Side-chain replacements in a minibinder against a GGDEF domain-containing protein

The starting design is a 94-residue minibinder that rests its second and fourth helices against a GGDEF domain-containing protein from Actinomycetota.

Target, possibly a single domain of the protein: MSNLMEKSIFEPISHDGRHDSLTNLLSPPLYYLEMTRELARFQRSAIELCAIRLELPAASSVDEIVAFADVLSNSARAEDLIARVGEFEFALLVRGDINVVEKFIARIDFKIEISYACVTPKAGEVTLELLNRLDKIELTRATTTLA

Starting binder: SLIEEMIEKIEEIQELLDEFGELAKKKKSKDEEISYKKMQFYLNSFKQYLRFREEEEEDDDDDDDDDEELDEDFLELMEIILEEMAEFLKDALQ

Modelled complex:
Amino acid sequence: MSNLMEKSIFEPISHDGRHDSLTNLLSPPLYYLEMTRELARFQRSAIELCAIRLELPAASSVDEIVAFADVLSNSARAEDLIARVGEFEFALLVRGDINVVEKFIARIDFKIEISYACVTPKAGEVTLELLNRLDKIELTRATTTLA
Amino acid sequence: SLIEEMIEKIEEIQELLDEFGELAKKKKSKDEEISYKKMQFYLNSFKQYLRFREEEEEDDDDDDDDDEELDEDFLELMEIILEEMAEFLKDALQ
């Protein structure tokens, strides 16, 4: 497969390997790189992290995807990582335990029902192992008062 | 260059990943198929990042160091990640 064909199909990705062109959230490679850096830091300090996988319904519109990205950005702390890793899929890394994640999800004031899974790192666990464990966890629907 | 070295490393890892994918399919292991897809997704993601960086180097029009002051940190980190991925795959392939 030639590089020329790939450039013509995926030019927005080739022009910006750092941020998702639709939402300006972290790109998948940058999310992985930054997560790896954060894991190394917190392994030395024993501070808890949680990796979160969030999904919007497959019927979500482009406008709803962009609006949700804005809600995530406004709900997160400055040190949190937020990425879009699929058409309807977002990935986060936040400081804290499962209770912090539940409070974060509860702060999301969004009219569309979202689903999420989260996991905390194990001692000595590398990014690949953590992400593989997260992908195996079944998504939980977030409860909203406006659903 | 560092980018060319990283691309070569990714190609070596792709060969291991292809073998792992075949093993996961043969074993009908859902967990290994999930791991395979995740690794393939991020390996492709790293290739996309490196192709973006390679295009910038080939265009001699852009001599701006300020935009990419963290790139060497990212390439070093990516090398560590790729070595960890290779170790995982080698262990899984026995």

Binder helix 2 lays Phe41, Tyr42, Phe46 and Tyr49 across a patch around target Pro28, Pro29 and Tyr32, while helix 4 covers target Leu33 and Thr36 and reaches Leu128. The structures, and every verdict on stronger, weaker or unchanged binding, are computed rather than measured. Each mutant is made from, and compared with, the parent, meaning the best design so far.

1. Problem: What is the binding outcome of Y42F? Solution: No meaningful shift is predicted, and the parent stays. Without its hydroxyl, this helix 2 ring still meets target Tyr32 and Leu131, and trades Pro28 for Leu128. The ring probably matters more than the hydroxyl.

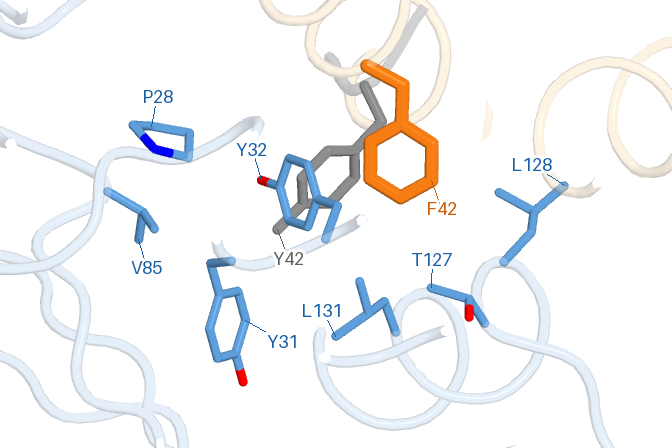
Y42F near target Pro28, Tyr32, Leu128 and Leu131, with the old side chain gray, the new one orange and target residues blue. Here and below, any dashes link polar atoms that lie close in one sampled model; the discussion ignores those that don't recur across predictions.

2. Problem: Does the F41L mutant hold the target more tightly? Solution: Seemingly not; its predicted grip loosens. Binder Phe41 lies against target Pro28 and Val85, whereas leucine meets Pro12 and the binder shifts. A smaller, branched side chain may be unable to stand in for the flat ring.

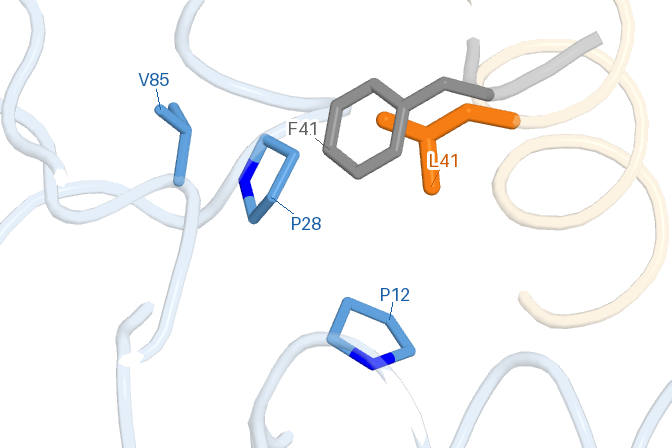
F41L with target Pro12, Pro28 and Val85.

3. Problem: Is binding increased, decreased or unchanged by L77Y? Solution: Decreased, in the model. The helix 4 leucine nestles against target Leu33 and Thr36, but tyrosine leaves both for Arg37, suggesting that it is too bulky for the original spot.

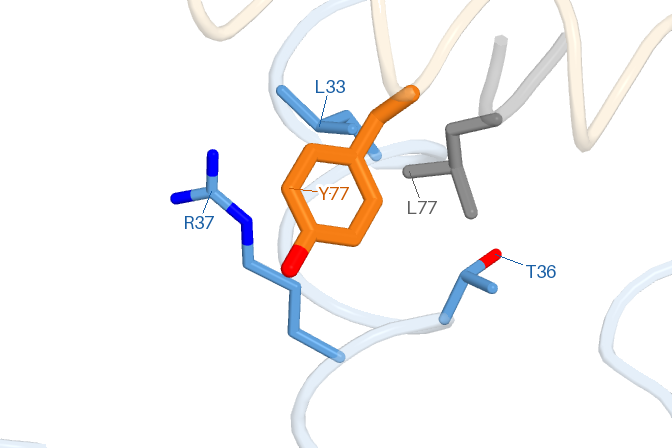
L77Y with target Leu33, Thr36 and Arg37.

4. Problem: Could you say whether D73Y is favourable for binding? Solution: No, it is predicted to be unfavourable. Asp73, on binder helix 4, only grazes target Arg37, while tyrosine leans on it and forms a hydrogen bond. These added contacts do not explain the decline, though losing a negative charge near arginine might.

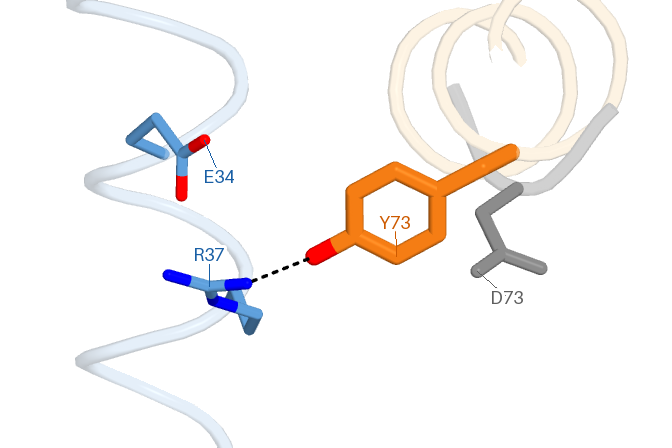
D73Y with target Glu34 and Arg37.

5. Problem: Gain, loss or no change from Y49K with R51D? Solution: A large predicted loss. On the parent's helix 2, Tyr49 covers target Gly17 and Pro29, and Arg51 has no lasting partner. The mutant cannot be placed reliably on the target. Removing a ring from the proline is a plausible cause, but neither replacement is tested alone.

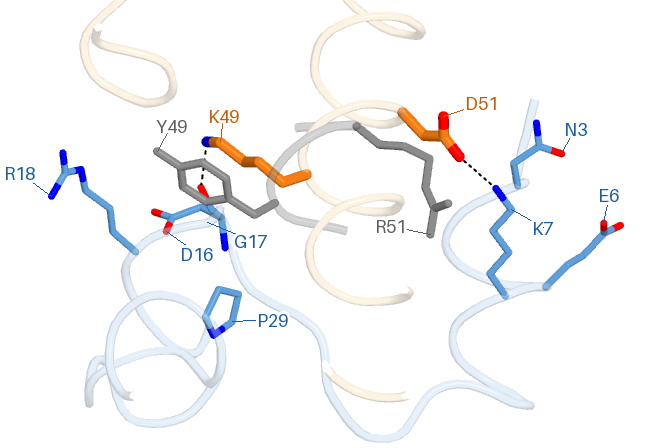
Y49K and R51D, with target residues including Asp16, Gly17, Arg18 and Pro29.

6. Problem: What does Q40L do to binding? Solution: An improvement is predicted, and this mutant becomes the parent. Neither side chain at this helix 2 position keeps contact with the target. Elsewhere, binder Asp31 gains a salt bridge to target Lys136 and binder Met85 meets target Tyr32, while binder Lys38 loses its packing against target Asp135. The benefit seems indirect, perhaps because leucine steadies the helix.

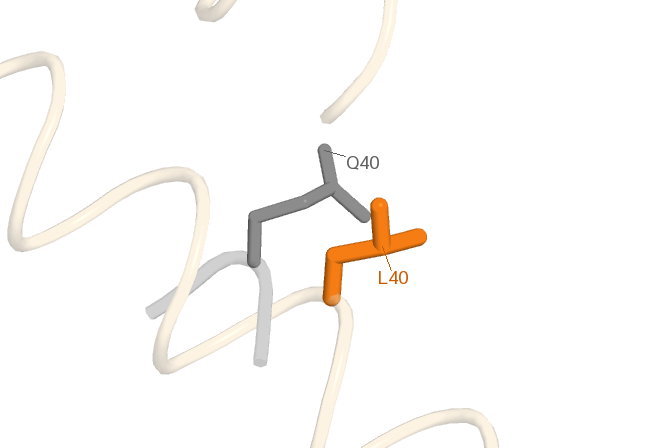
Q40L, with no target residue near enough to draw.

7. Problem: Does L70D with E84Q give a tighter hold? Solution: Seemingly yes; predicted binding improves, and both join Q40L in the new parent. On helix 4, Glu84 only brushes target Val126, but glutamine settles against Val126 and Leu128 and hydrogen bonds to the Leu128 backbone. A neutral amide may suit this nonpolar edge better than a charge. Binder position 70 has no consistent contact in either form, yet its contribution cannot be excluded.

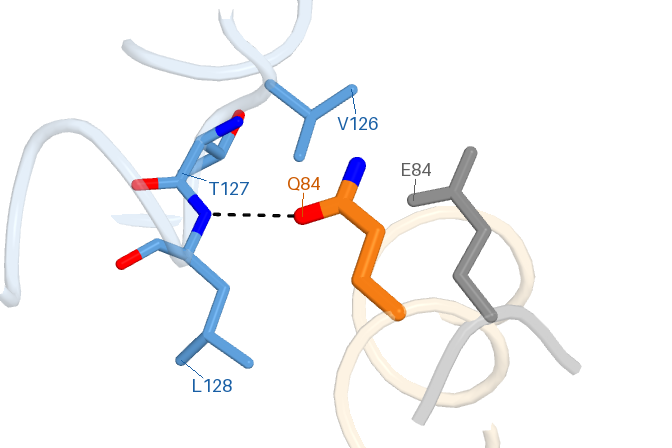
E84Q with target Val126, Thr127 and Leu128.

8. Problem: How would you classify binding after F52I: increased, decreased or unchanged? Solution: Unchanged by prediction, so the parent stands. Both side chains reach from helix 2 to target loop residues Asp16 and Gly17, a contact that apparently needs no ring.

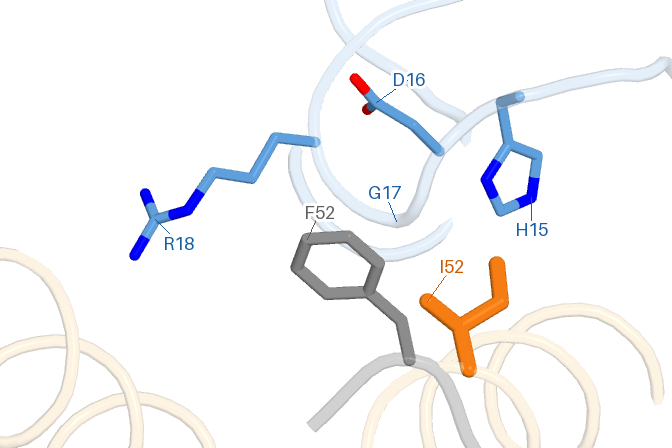
F52I beside the target loop from His15 to Arg18.

9. Problem: Would you call F74D a favourable replacement? Solution: It is computed to be neutral, and is not kept. The helix 4 phenylalanine touches target Leu30, Leu33 and Glu34. Aspartate retains Leu33 and forms salt bridges with target Arg18 and Arg37, but sits near the negative Glu34. The new attractions may offset the repulsion and lost packing.

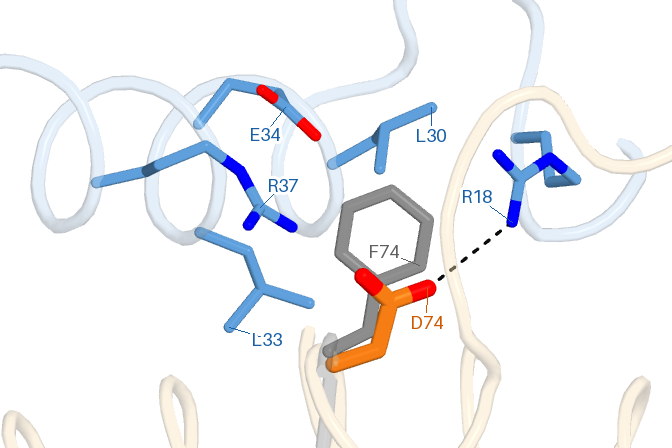
F74D with target Arg18, Leu30, Leu33, Glu34 and Arg37.

10. Problem: Gain, loss or no change from R53Y? Solution: No real change is predicted, and the parent stays. The helix 2 arginine skims target Arg18, and tyrosine finds no stable partner. Binder Phe52 picks up target His15, but position 53 itself appears peripheral.

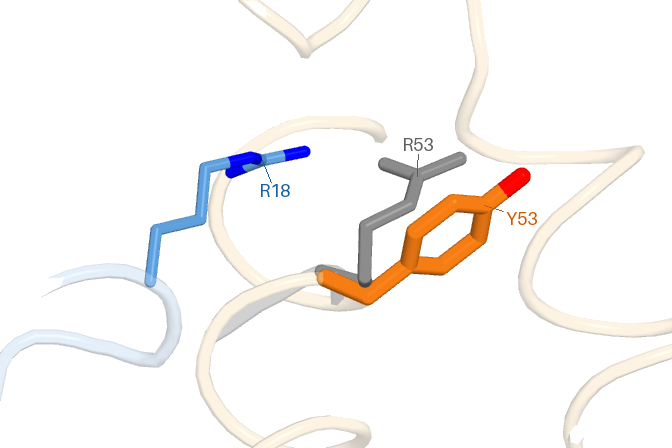
R53Y with target Arg18.

11. Problem: What is the outcome of pairing Y42N with F46W? Solution: A large reduction in predicted binding. Binder Tyr42 sits against target Tyr32, Leu128 and Leu131, whereas asparagine makes only glancing contacts. Tryptophan at binder position 46 keeps target Pro29 and Tyr32 but loses Leu33, and the binder moves. Shrinking one central side chain while enlarging another probably spoils the fit, though their shares are unknown.

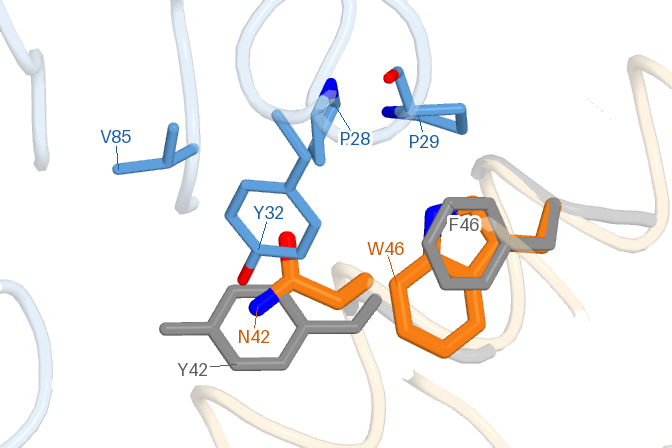
Y42N and F46W with target Pro28, Pro29, Tyr32 and Val85, the old binder overlaid on the new pose.

12. Problem: Does the mutant carrying F41R and Y42Q grip more tightly? Solution: Seemingly not; its modelled grip is far looser. Arginine gives up the ring's contacts with target Pro28 and Tyr32 for a salt bridge to Glu89 and a hydrogen bond to the Val85 backbone. Glutamine keeps target Tyr32 but loses Leu128 and Leu131. For this pair, new polar bonds apparently cannot repay the lost hydrophobic packing.

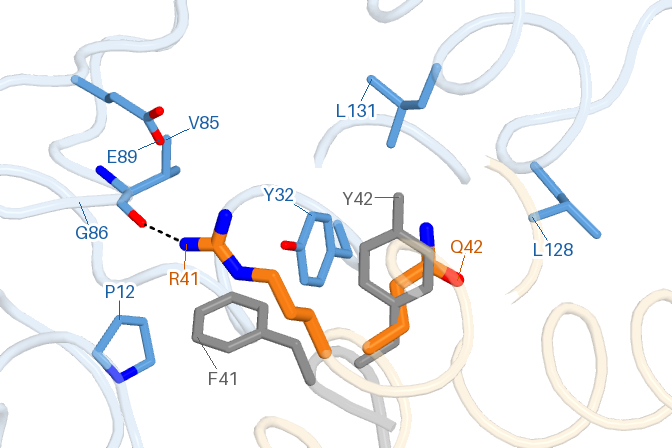
F41R and Y42Q with target Tyr32, Val85, Glu89, Leu128 and Leu131.

13. Problem: Do F52K and M78A together increase binding, decrease it or leave it unchanged? Solution: They sharply decrease predicted binding. Lysine preserves the phenylalanine's contacts with target Asp16 and Gly17, but alanine hardly reaches target Leu33, where methionine rests in the parent. Binder Ile80, Ile81 and Met85 also lose contacts. Helix 4 may have lost a support, although the lysine could share the blame.

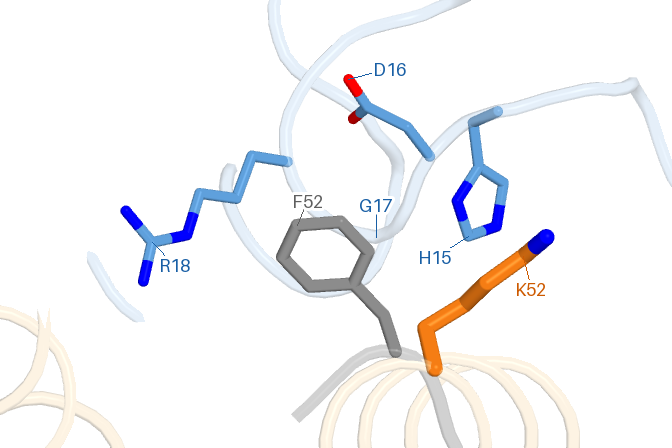
F52K with target His15, Asp16, Gly17 and Arg18.

14. Problem: May I ask whether F46D with I81L favours binding? Solution: No, the prediction is strongly unfavourable. In the parent, Phe46 covers target Pro29, Tyr32 and Leu33, and binder Ile81 touches target Thr127. No trustworthy arrangement emerges for the mutant. A charge on that hydrophobic patch is the likelier culprit, but the replacements are not separated.

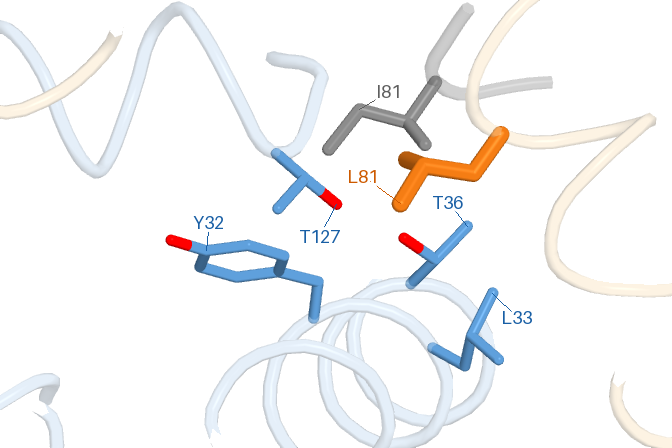
I81L with target Tyr32, Leu33, Thr36 and Thr127.

15. Problem: Gain, loss or no change from M78L? Solution: Essentially no change in computed binding, so the binder keeps Met78. Leucine reaches target Leu33 as methionine does, suggesting that a nonpolar side chain of similar size is enough.

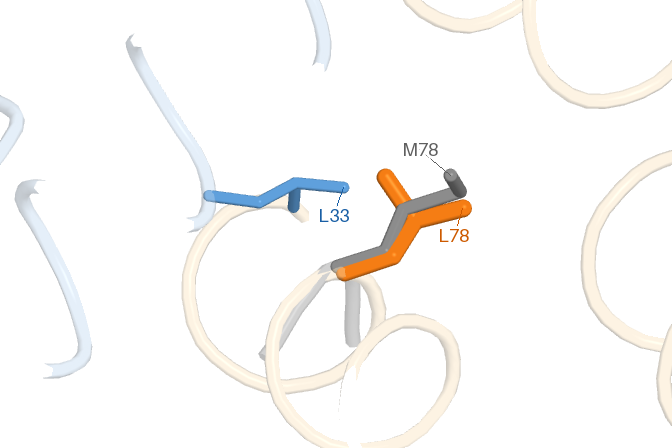
M78L with target Leu33.

16. Problem: What happens to binding with Q48K? Solution: No meaningful shift is expected, and the parent is retained. The helix 2 glutamine lies against target His15 and hydrogen bonds to it. Lysine does much the same, bonding to its backbone, so either long polar side chain seems to serve.

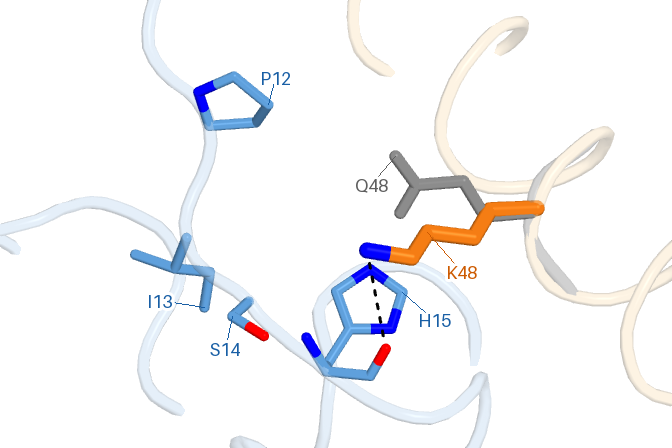
Q48K with target Pro12, Ile13, Ser14 and His15.

The best design is mutant 7, which carries Q40L, L70D and E84Q and is predicted to bind far better than the start, with a confidently modelled interface.

Final binder: SLIEEMIEKIEEIQELLDEFGELAKKKKSKDEEISYKKMLFYLNSFKQYLRFREEEEEDDDDDDDDDEEDDEDFLELMEIILEQMAEFLKDALQ

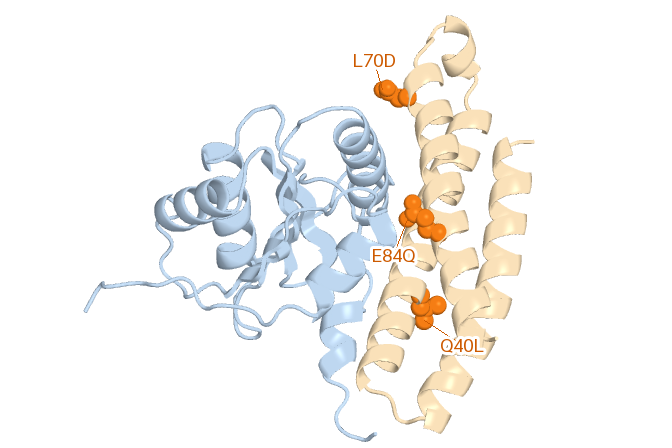
The final complex, with the target pale blue, the binder pale orange and side chains that differ from the start as orange spheres.

What does this target want from a binder? The predictions favour aromatic rings at binder positions 41, 42, 46 and 49, over the surface around target Pro28, Pro29 and Tyr32, although only at 41 is removing the ring tested alone. On helix 4 they favour leucine at 77 and methionine or leucine at 78 against target Leu33, with aspartate at 73 near target Arg37. They also favour binder Leu40, which makes no steady contact, and binder Gln84 at the target's Leu128 backbone, tested only alongside binder Asp70.

Binder positions 48, 52, 53 and 74 each tolerate the single replacement tried. The predictions discourage tyrosine at 73 or 77, combining lysine at 52 with alanine at 78, and trading the central rings for polar or charged side chains, even when that offers a new salt bridge.